# Mutating a nanobody against a RelE/ParE family toxin

The starting design was a 123-residue nanobody modelled against a type II toxin-antitoxin system RelE/ParE family toxin (the sequence may be one domain of it). It met the toxin with its framework as well as its CDR loops.

Target sequence: MFLVKINEPAEKWLRKYNREIQRRFATKIRKLKENPDLHGKPLRGNLHGYWELYFENKFRIIYTIDYKEQTVTIEAIKHKDGF

Starting nanobody: EVQLLESGGGEVQPGGSLRLSCAASGFTISDYIMSWYRQAPGKQREWVSVILENGSTYYAESVKGRFTISRDNAKNTLYLQMSSLRAEDTAVYYCVRINPADGGDSSEPPAYWGQGTLVTVKP

Backbone model:
Amino acid sequence: MFLVKINEPAEKWLRKYNREIQRRFATKIRKLKENPDLHGKPLRGNLHGYWELYFENKFRIIYTIDYKEQTVTIEAIKHKDGF
Amino acid sequence: EVQLLESGGGEVQPGGSLRLSCAASGFTISDYIMSWYRQAPGKQREWVSVILENGSTYYAESVKGRFTISRDNAKNTLYLQMSSLRAEDTAVYYCVRINPADGGDSSEPPAYWGQGTLVTVKP
């Protein structure tokens, strides 16, 4: 089982939203504990090493997987049009 | 068409060994992150091992030192060598190709799965 951590940019993003969005986010990232590489897609090119997972149709959760330490880190949440 | 065909499962005694194979077609195996997952009866899927495009390998703590992931690029085949098998290793084992983002609105799922091969370690 992977440890899931949330870095400050993503945590700050979440605090701007109501409790319902925060609950849906928690449900979405819970899957990464068991299956970190089955739900998102690895990014290529300049973003190699990062993964993206869609959230609520309009956001992308940007995360990293450290397979050696079995840790997933949520790095940022971005609007899909801002990418 | 992407296809993943697992084989090599079966019944084995505790302490025994098996080698699982996953014959891939429709893509070049070394261009993708390839993974093994397993699912025991009544449990959630569990990550077992991964081999990255560059050949780096990593393992779940529960199998480290007992299982070895590898690939044969000439045969386009992924392997999982299992040794020192235990009752808790009993599961259906799945070969998985991780699908990268391609910069667009791709309709591909995040991963392609094989049909699975059953490994039973008898008590």
């Amino acid at each position: 089982m992977f440890l899931v951590k949330i870095n400050e940019p993503a945590e700050k993003w979440l605090r701007k939203y109501n409790r319902e969005i925060q609950r849906r986010f928690a449900t979405k990232i819970r899957k990464l504990k068991e299956n970190p590489d089955l739900h998102g897609k690895p990014l290529r090119g300049n973003l190699h090493g990062y993964w993206e997972l869609y959230f609520e149709n309009k956001f992308r959760i940007i995360y990293t997987i450290d397979y050696k330490e079995q840790t997933v880190t949520i790095e940022a949440i971005k609007h899909k049009d801002g990418f | 068409e992407v296809q993943l065909l697992e084989s090599g499962g079966g019944e084995v005694q505790p302490g025994g060994s098996l080698r699982l194979s996953c014959a891939a077609s429709g893509f070049t195996i070394s261009d993708y992150i390839m993974s093994w997952y397993r699912q025991a009866p009544g449990k959630q899927r569990e990550w077992v091992s991964v081999i990255l495009e560059n050949g780096s390998t990593y393992y779940a703590e529960s199998v480290k030192g007992r299982f070895t992931i590898s690939r044969d690029n000439a045969k386009n085949t992924l392997y999982l060598q299992m040794s020192s098998l235990r009752a808790e290793d009993t599961a259906v084992y799945y070969c998985v190709r991780i699908n990268p983002a391609d910069g667009g609105d791709s309709s591909e799922p995040p991963a392609y799965w094989g049909q699975g091969t059953l490994v039973t370690v008898k008590p």

All structures and binding effects here came from predictions, not measurements. Numbering runs sequentially along each chain and follows no antibody scheme.

In the binder's framework, Y37 hydrogen-bonded to target D37 and lay against N35 and L38, while W113 also covered target L38. Binder W47, V50, L52 and Y58 gathered around target Y67, and binder I33 rested on target W51. CDR3 ran along the target loop from D37 to R44, with a backbone-to-backbone hydrogen bond between binder A101 and target P42.

Every mutation below was in the binder. Each variant was made from, and compared with, the best design up to that point, called the baseline.

## N99S/P109Y

In CDR3, N99 only grazed target K41 and P42, and P109 grazed K41. The predicted effect of N99S/P109Y on affinity was detrimental. The variant could not be placed reliably on the target. Since neither original residue made much contact, their value may have been in shaping the loop, particularly through proline's restricted backbone.

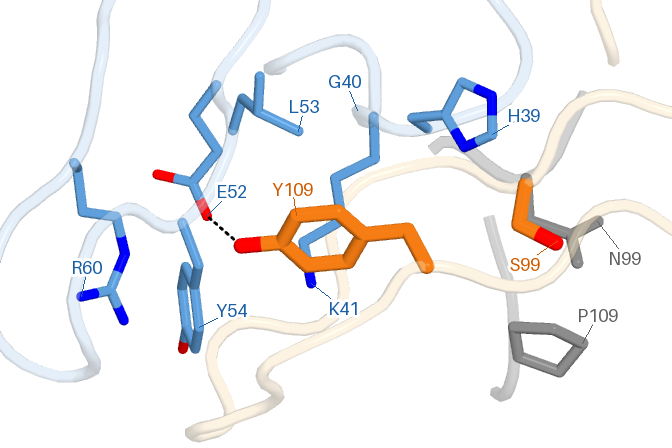
P109Y and N99S, with old side chains in gray, new ones in orange, and target residues including H39, K41 and E52 in blue. Here and below, any dashes link polar atoms that lie close in one sampled model; a bond that most other predictions lack is treated as absent in the text.

## L52I/Y58D

In CDR2, L52 leaned on target Y67, and Y58 on target Y67 and K68. L52I/Y58D was expected to lower affinity sharply, and no dependable binding pose emerged. Replacing an aromatic ring with a short, charged aspartate plausibly stripped cover from target Y67, although isoleucine's different branching could also have contributed.

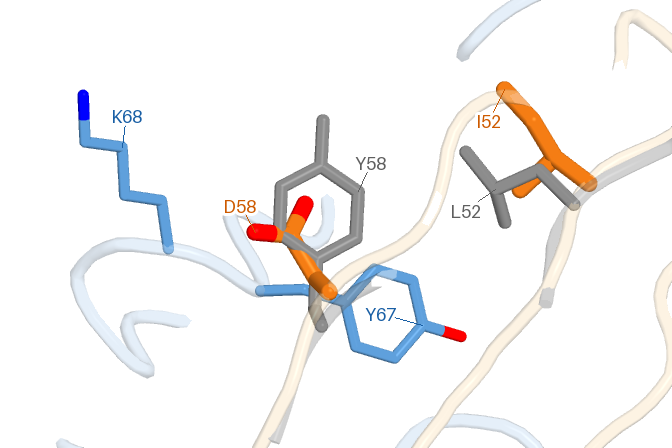
Y58D and L52I beside target Y67 and K68.

## Y58F/I98L

Y58 lay against target Y67 and K68, while I98 in CDR3 sat among target D37, P42 and W51. For Y58F/I98L, predicted affinity fell relative to the baseline. F58 kept the tyrosine's contacts, but L98 no longer reached target P42. That pointed tentatively to shape at position 98, since leucine and isoleucine are equal in size but branch differently.

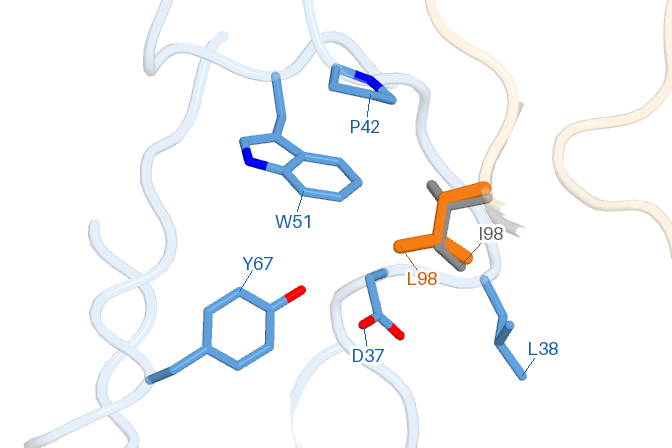
I98L among target D37, L38, P42 and W51.

## S35A/P110S

S35 in CDR1 brushed target D37, and P110 in CDR3 rested on target L38 and H39. The binder bearing S35A/P110S was predicted to stick less well than the baseline. A35 made no lasting contact. S110 stayed against target L38 and hydrogen-bonded to its backbone, but lost H39. The new bond may not have repaid the loss of proline's rigidity and packing.

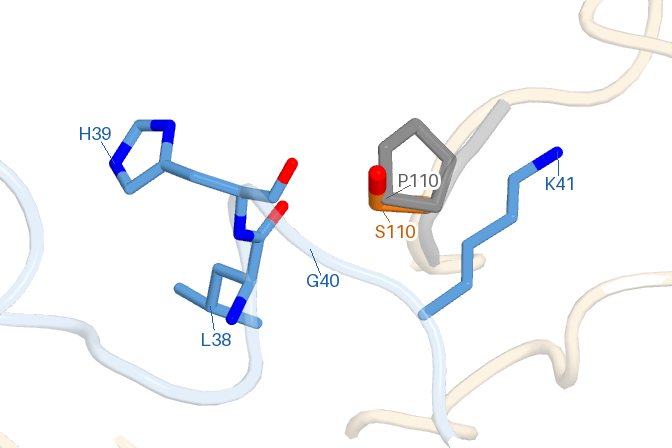
P110S beside target L38, H39, G40 and K41.

## I98F/P110S

I98 touched target D37, P42 and W51, and P110 touched target L38 and H39. Modelled binding after I98F/P110S was weaker.

F98 kept the old contacts and added target L38, and binder I33 gained target P42. S110 now lay on target H39 and bonded to its backbone, but left L38. The added contacts did not explain the decline. Losing proline was a suspect again, as was the bulk of phenylalanine.

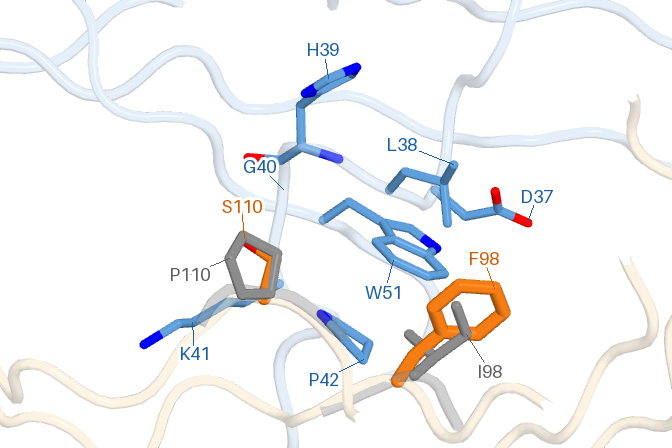
I98F and P110S with target W51 and the loop from D37 to P42.

## I98H/G104N

I98 was nestled against target D37, P42 and W51, whereas G104, further along CDR3, had no regular partner. For I98H/G104N, the computed strength of binding grew, and this variant became the baseline.

H98 remained against target D37 and W51 and added a hydrogen bond to the D37 backbone. Binder I33 picked up target P42, binder P110 lost target L38, and N104 stayed out of steady contact. Histidine probably suited this spot because its compact ring can both pack and bond to a polar backbone, though its effect was not isolated from that of G104N.

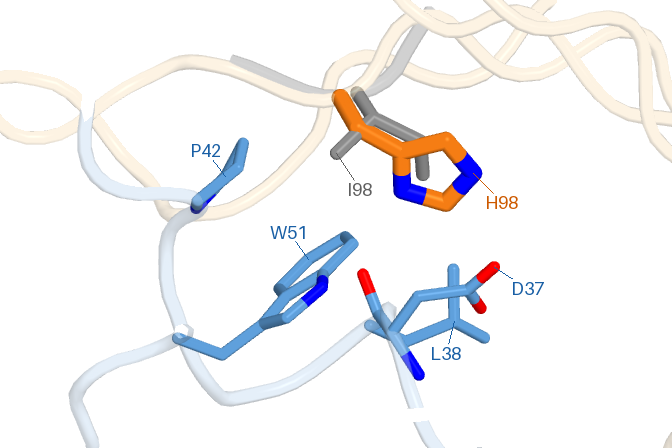
I98H with target D37, L38, P42 and W51.

## V50K/P100E

V50 in CDR2 contacted target Y67, and P100 in CDR3 lay on target P42 and R44. The predicted effect of V50K/P100E on affinity was strongly detrimental, with no trustworthy pose to inspect. Lysine may have forced a charge into the nonpolar cluster around target Y67. Glutamate could in principle pair with target R44, but it also removed a proline that may have braced CDR3.

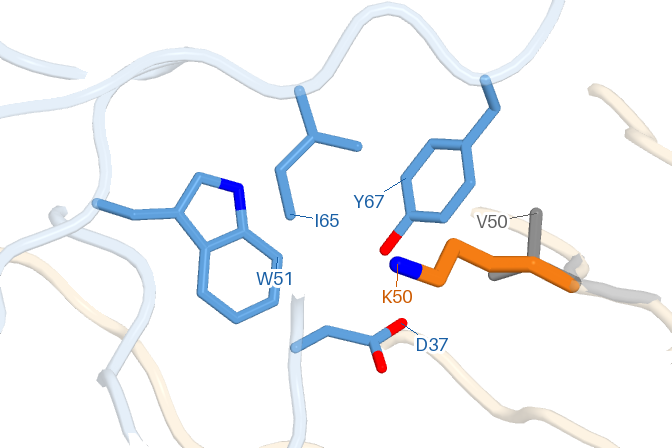
V50K laid onto the earlier design's pose, near target D37, W51, I65 and Y67.

## A101F/A111I

In the baseline's CDR3, A101 touched target K41 and E52 while keeping its backbone bond to P42, and A111 just reached target L38. A101F/A111I was expected to lower affinity greatly. The complex could not be modelled with confidence, so the cause stayed unclear. Either larger side chain might have fitted poorly.

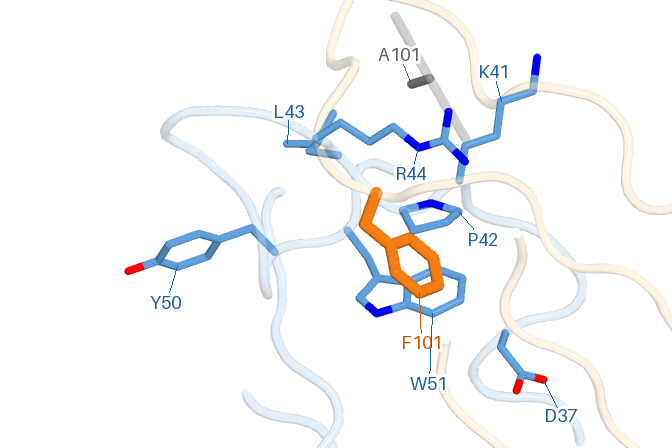
A101F laid onto the earlier design's pose, near target K41, P42, L43 and R44.

## A101Y/A111V

The same alanines were replaced, A101 beside target K41, P42 and E52, and A111 at the edge of target L38. For A101Y/A111V, predicted affinity rose relative to the baseline, and both mutations were carried forward.

Y101 preserved the backbone bond to target P42 and spread across L43, E52 and F83. V111 settled onto target L38, and binder D105 gained a salt bridge with target R60. This variant differed from the previous one by only a hydroxyl at 101 and a methylene at 111. Tyrosine may have suited the partly polar surroundings better than phenylalanine, or valine may have fitted where isoleucine was too large.

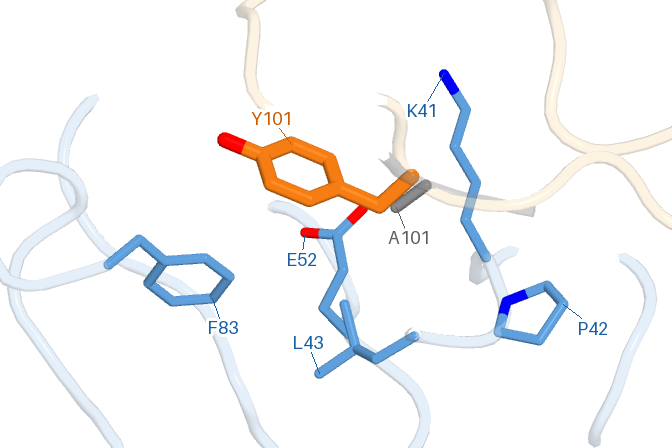
A101Y with target K41, P42, L43, E52 and F83.

## Y32D/H98Y

Y32 in CDR1 skimmed target R44. H98 bonded to the backbone of target D37 and, in this baseline, touched D37, P42 and W51. The binder bearing Y32D/H98Y was predicted to stick far worse than the baseline, and its placement was uncertain. Tyrosine was probably too long to reproduce histidine's bond, although losing the ring at 32 may also have mattered.

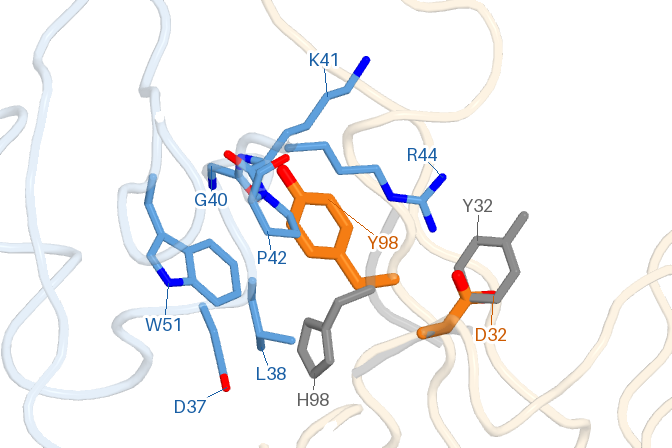
H98Y and Y32D laid onto the earlier design's pose, with target D37, P42, R44 and W51.

## H98K/V111A

H98 held the backbone of target D37 next to P42 and W51, and V111 covered target L38. Computed binding after H98K/V111A was much weaker, with no reliable pose. A flexible, charged lysine was likely a poor substitute for a flat ring, and alanine presumably gave up valine's packing.

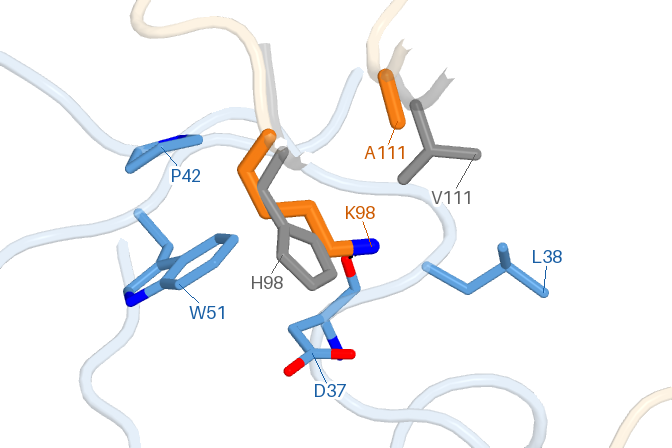
H98K and V111A with target D37, L38, P42 and W51.

## Y32L/P100A

Y32 made only glancing contact with target R44, while P100 sat on target P42 and R44. For Y32L/P100A, the predicted strength of binding shrank substantially.

L32 had no persistent contact, and A100 kept target R44 but lost P42. Elsewhere, binder D31 lost a hydrogen bond from its backbone to target R44, and binder Y101 came away from target F83. These wider losses suggested that one or both original residues had helped position their neighbours.

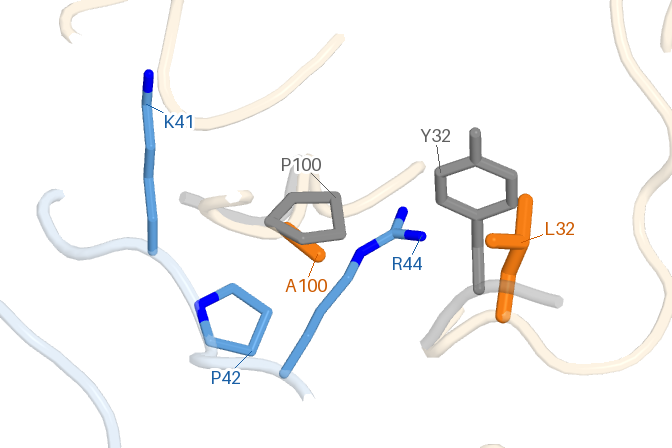
P100A and Y32L near target K41, P42 and R44.

## H98R/P100L

H98 engaged target D37, P42 and W51, and P100 engaged target P42 and R44. The expected effect of H98R/P100L on affinity was severely detrimental. No convincing complex was obtained. Arginine may have been too long and too charged for histidine's site, while leucine removed proline's constraint on the loop.

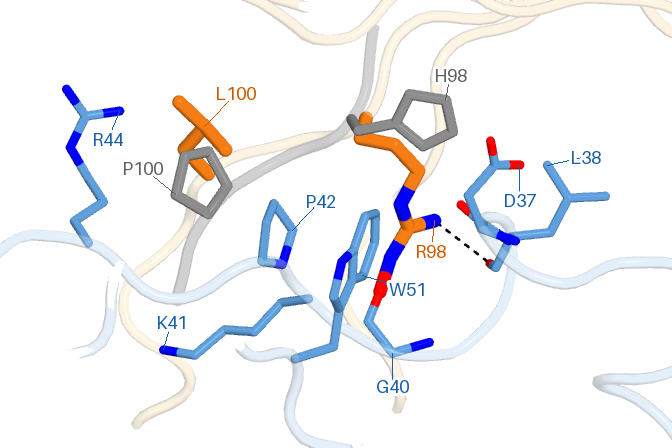
H98R and P100L with target D37, P42, R44 and W51.

## Y32V/V50Y

Y32 lay at the fringe of target R44, and V50 pressed against target Y67. Y32V/V50Y was expected to lower affinity markedly, and the new contacts could not be established. Tyrosine at 50 may have overcrowded the cluster around target Y67, but removing Y32 remained another possible cause.

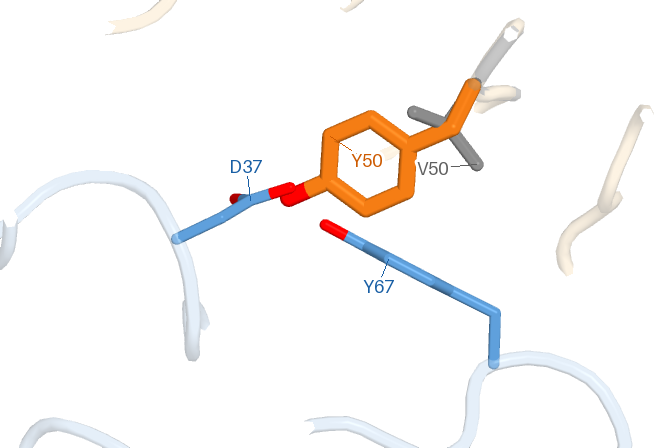
V50Y laid onto the earlier design's pose, beside target D37 and Y67.

## S56E/Y101A

S56 in CDR2 had no consistent target contact, whereas Y101 covered target L43, E52 and F83 and bonded to P42 through its backbone. For S56E/Y101A, predicted affinity stayed about level, and the baseline was kept.

E56 found no partner either. A101 retained the backbone bond and contact with target E52, but lost L43 and F83. Unless E56 compensated, the tyrosine ring contributed little, hinting that V111 mattered more to the earlier gain.

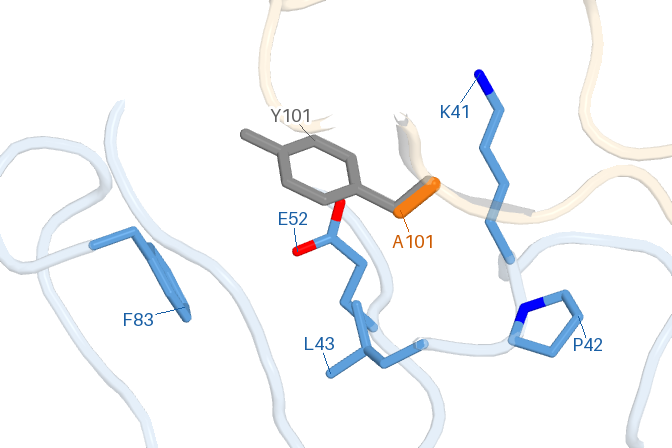
Y101A with target K41, P42, L43, E52 and F83.

## L52K/D102R

L52 rested on target Y67, and D102 in CDR3 had no stable contact. The binder bearing L52K/D102R was predicted to stick better than the baseline and replaced it.

K52 still lay against target Y67, as lysine's hydrocarbon stem allows. R102 ended up near target R44, a pairing of like charges that did not explain the gain. Binder D105 lost its salt bridge with target R60, while binder N104 now hydrogen-bonded to target R60 and the backbone of target K80. A rearranged CDR3 may have supplied the benefit, but neither mutation was tested alone.

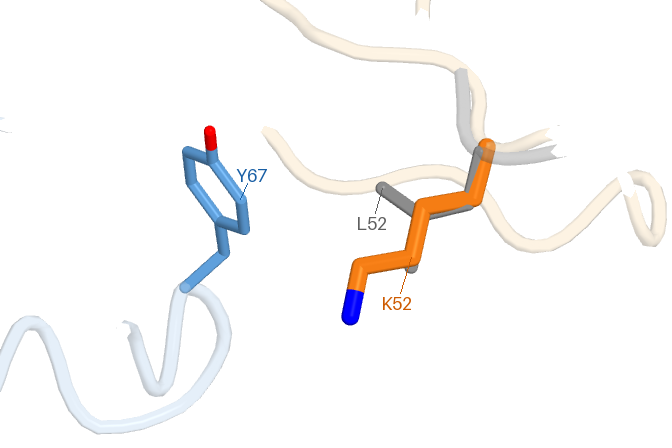
L52K beside target Y67.

## L52K/I98H/A101Y/D102R/G104N/A111V together

That last baseline was the best design overall. It was predicted to bind far better than the start, with a confidently modelled interface.

Final nanobody: EVQLLESGGGEVQPGGSLRLSCAASGFTISDYIMSWYRQAPGKQREWVSVIKENGSTYYAESVKGRFTISRDNAKNTLYLQMSSLRAEDTAVYYCVRHNPYRGNDSSEPPVYWGQGTLVTVKP

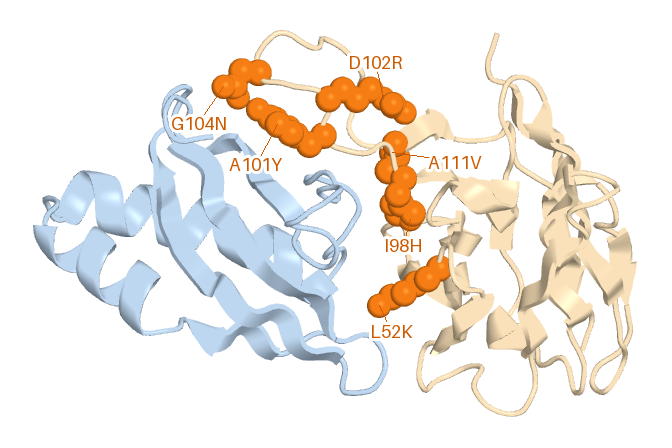
The whole final complex, with the target in pale blue, the binder in pale orange, and side chains that differ from the start as orange spheres.

## What this target wants from a binder

The predictions favored nonpolar packing around target Y67, supplied by binder W47, a compact V50, an aromatic residue at 58, and leucine or lysine at 52. Binder Y37, W113 and a modestly sized V111 covered target L38, while binder I33 met target P42 and W51.

Along the target's loop, they favored hydrogen bonds to the backbone, from the side chain of binder H98 to target D37 and from the main chain at binder position 101 to target P42. Either alanine or tyrosine served at 101. The best design also kept Y32 and the prolines at 100, 109 and 110, with a polar N104 reaching target R60 and K80.

The predictions disfavored binders with lysine or tyrosine at 50, aspartate at 58, larger rings or long positive side chains at 98, F101 paired with I111, or replacements for Y32 or those prolines. Because the mutations came in pairs, each single-position preference remained an inference.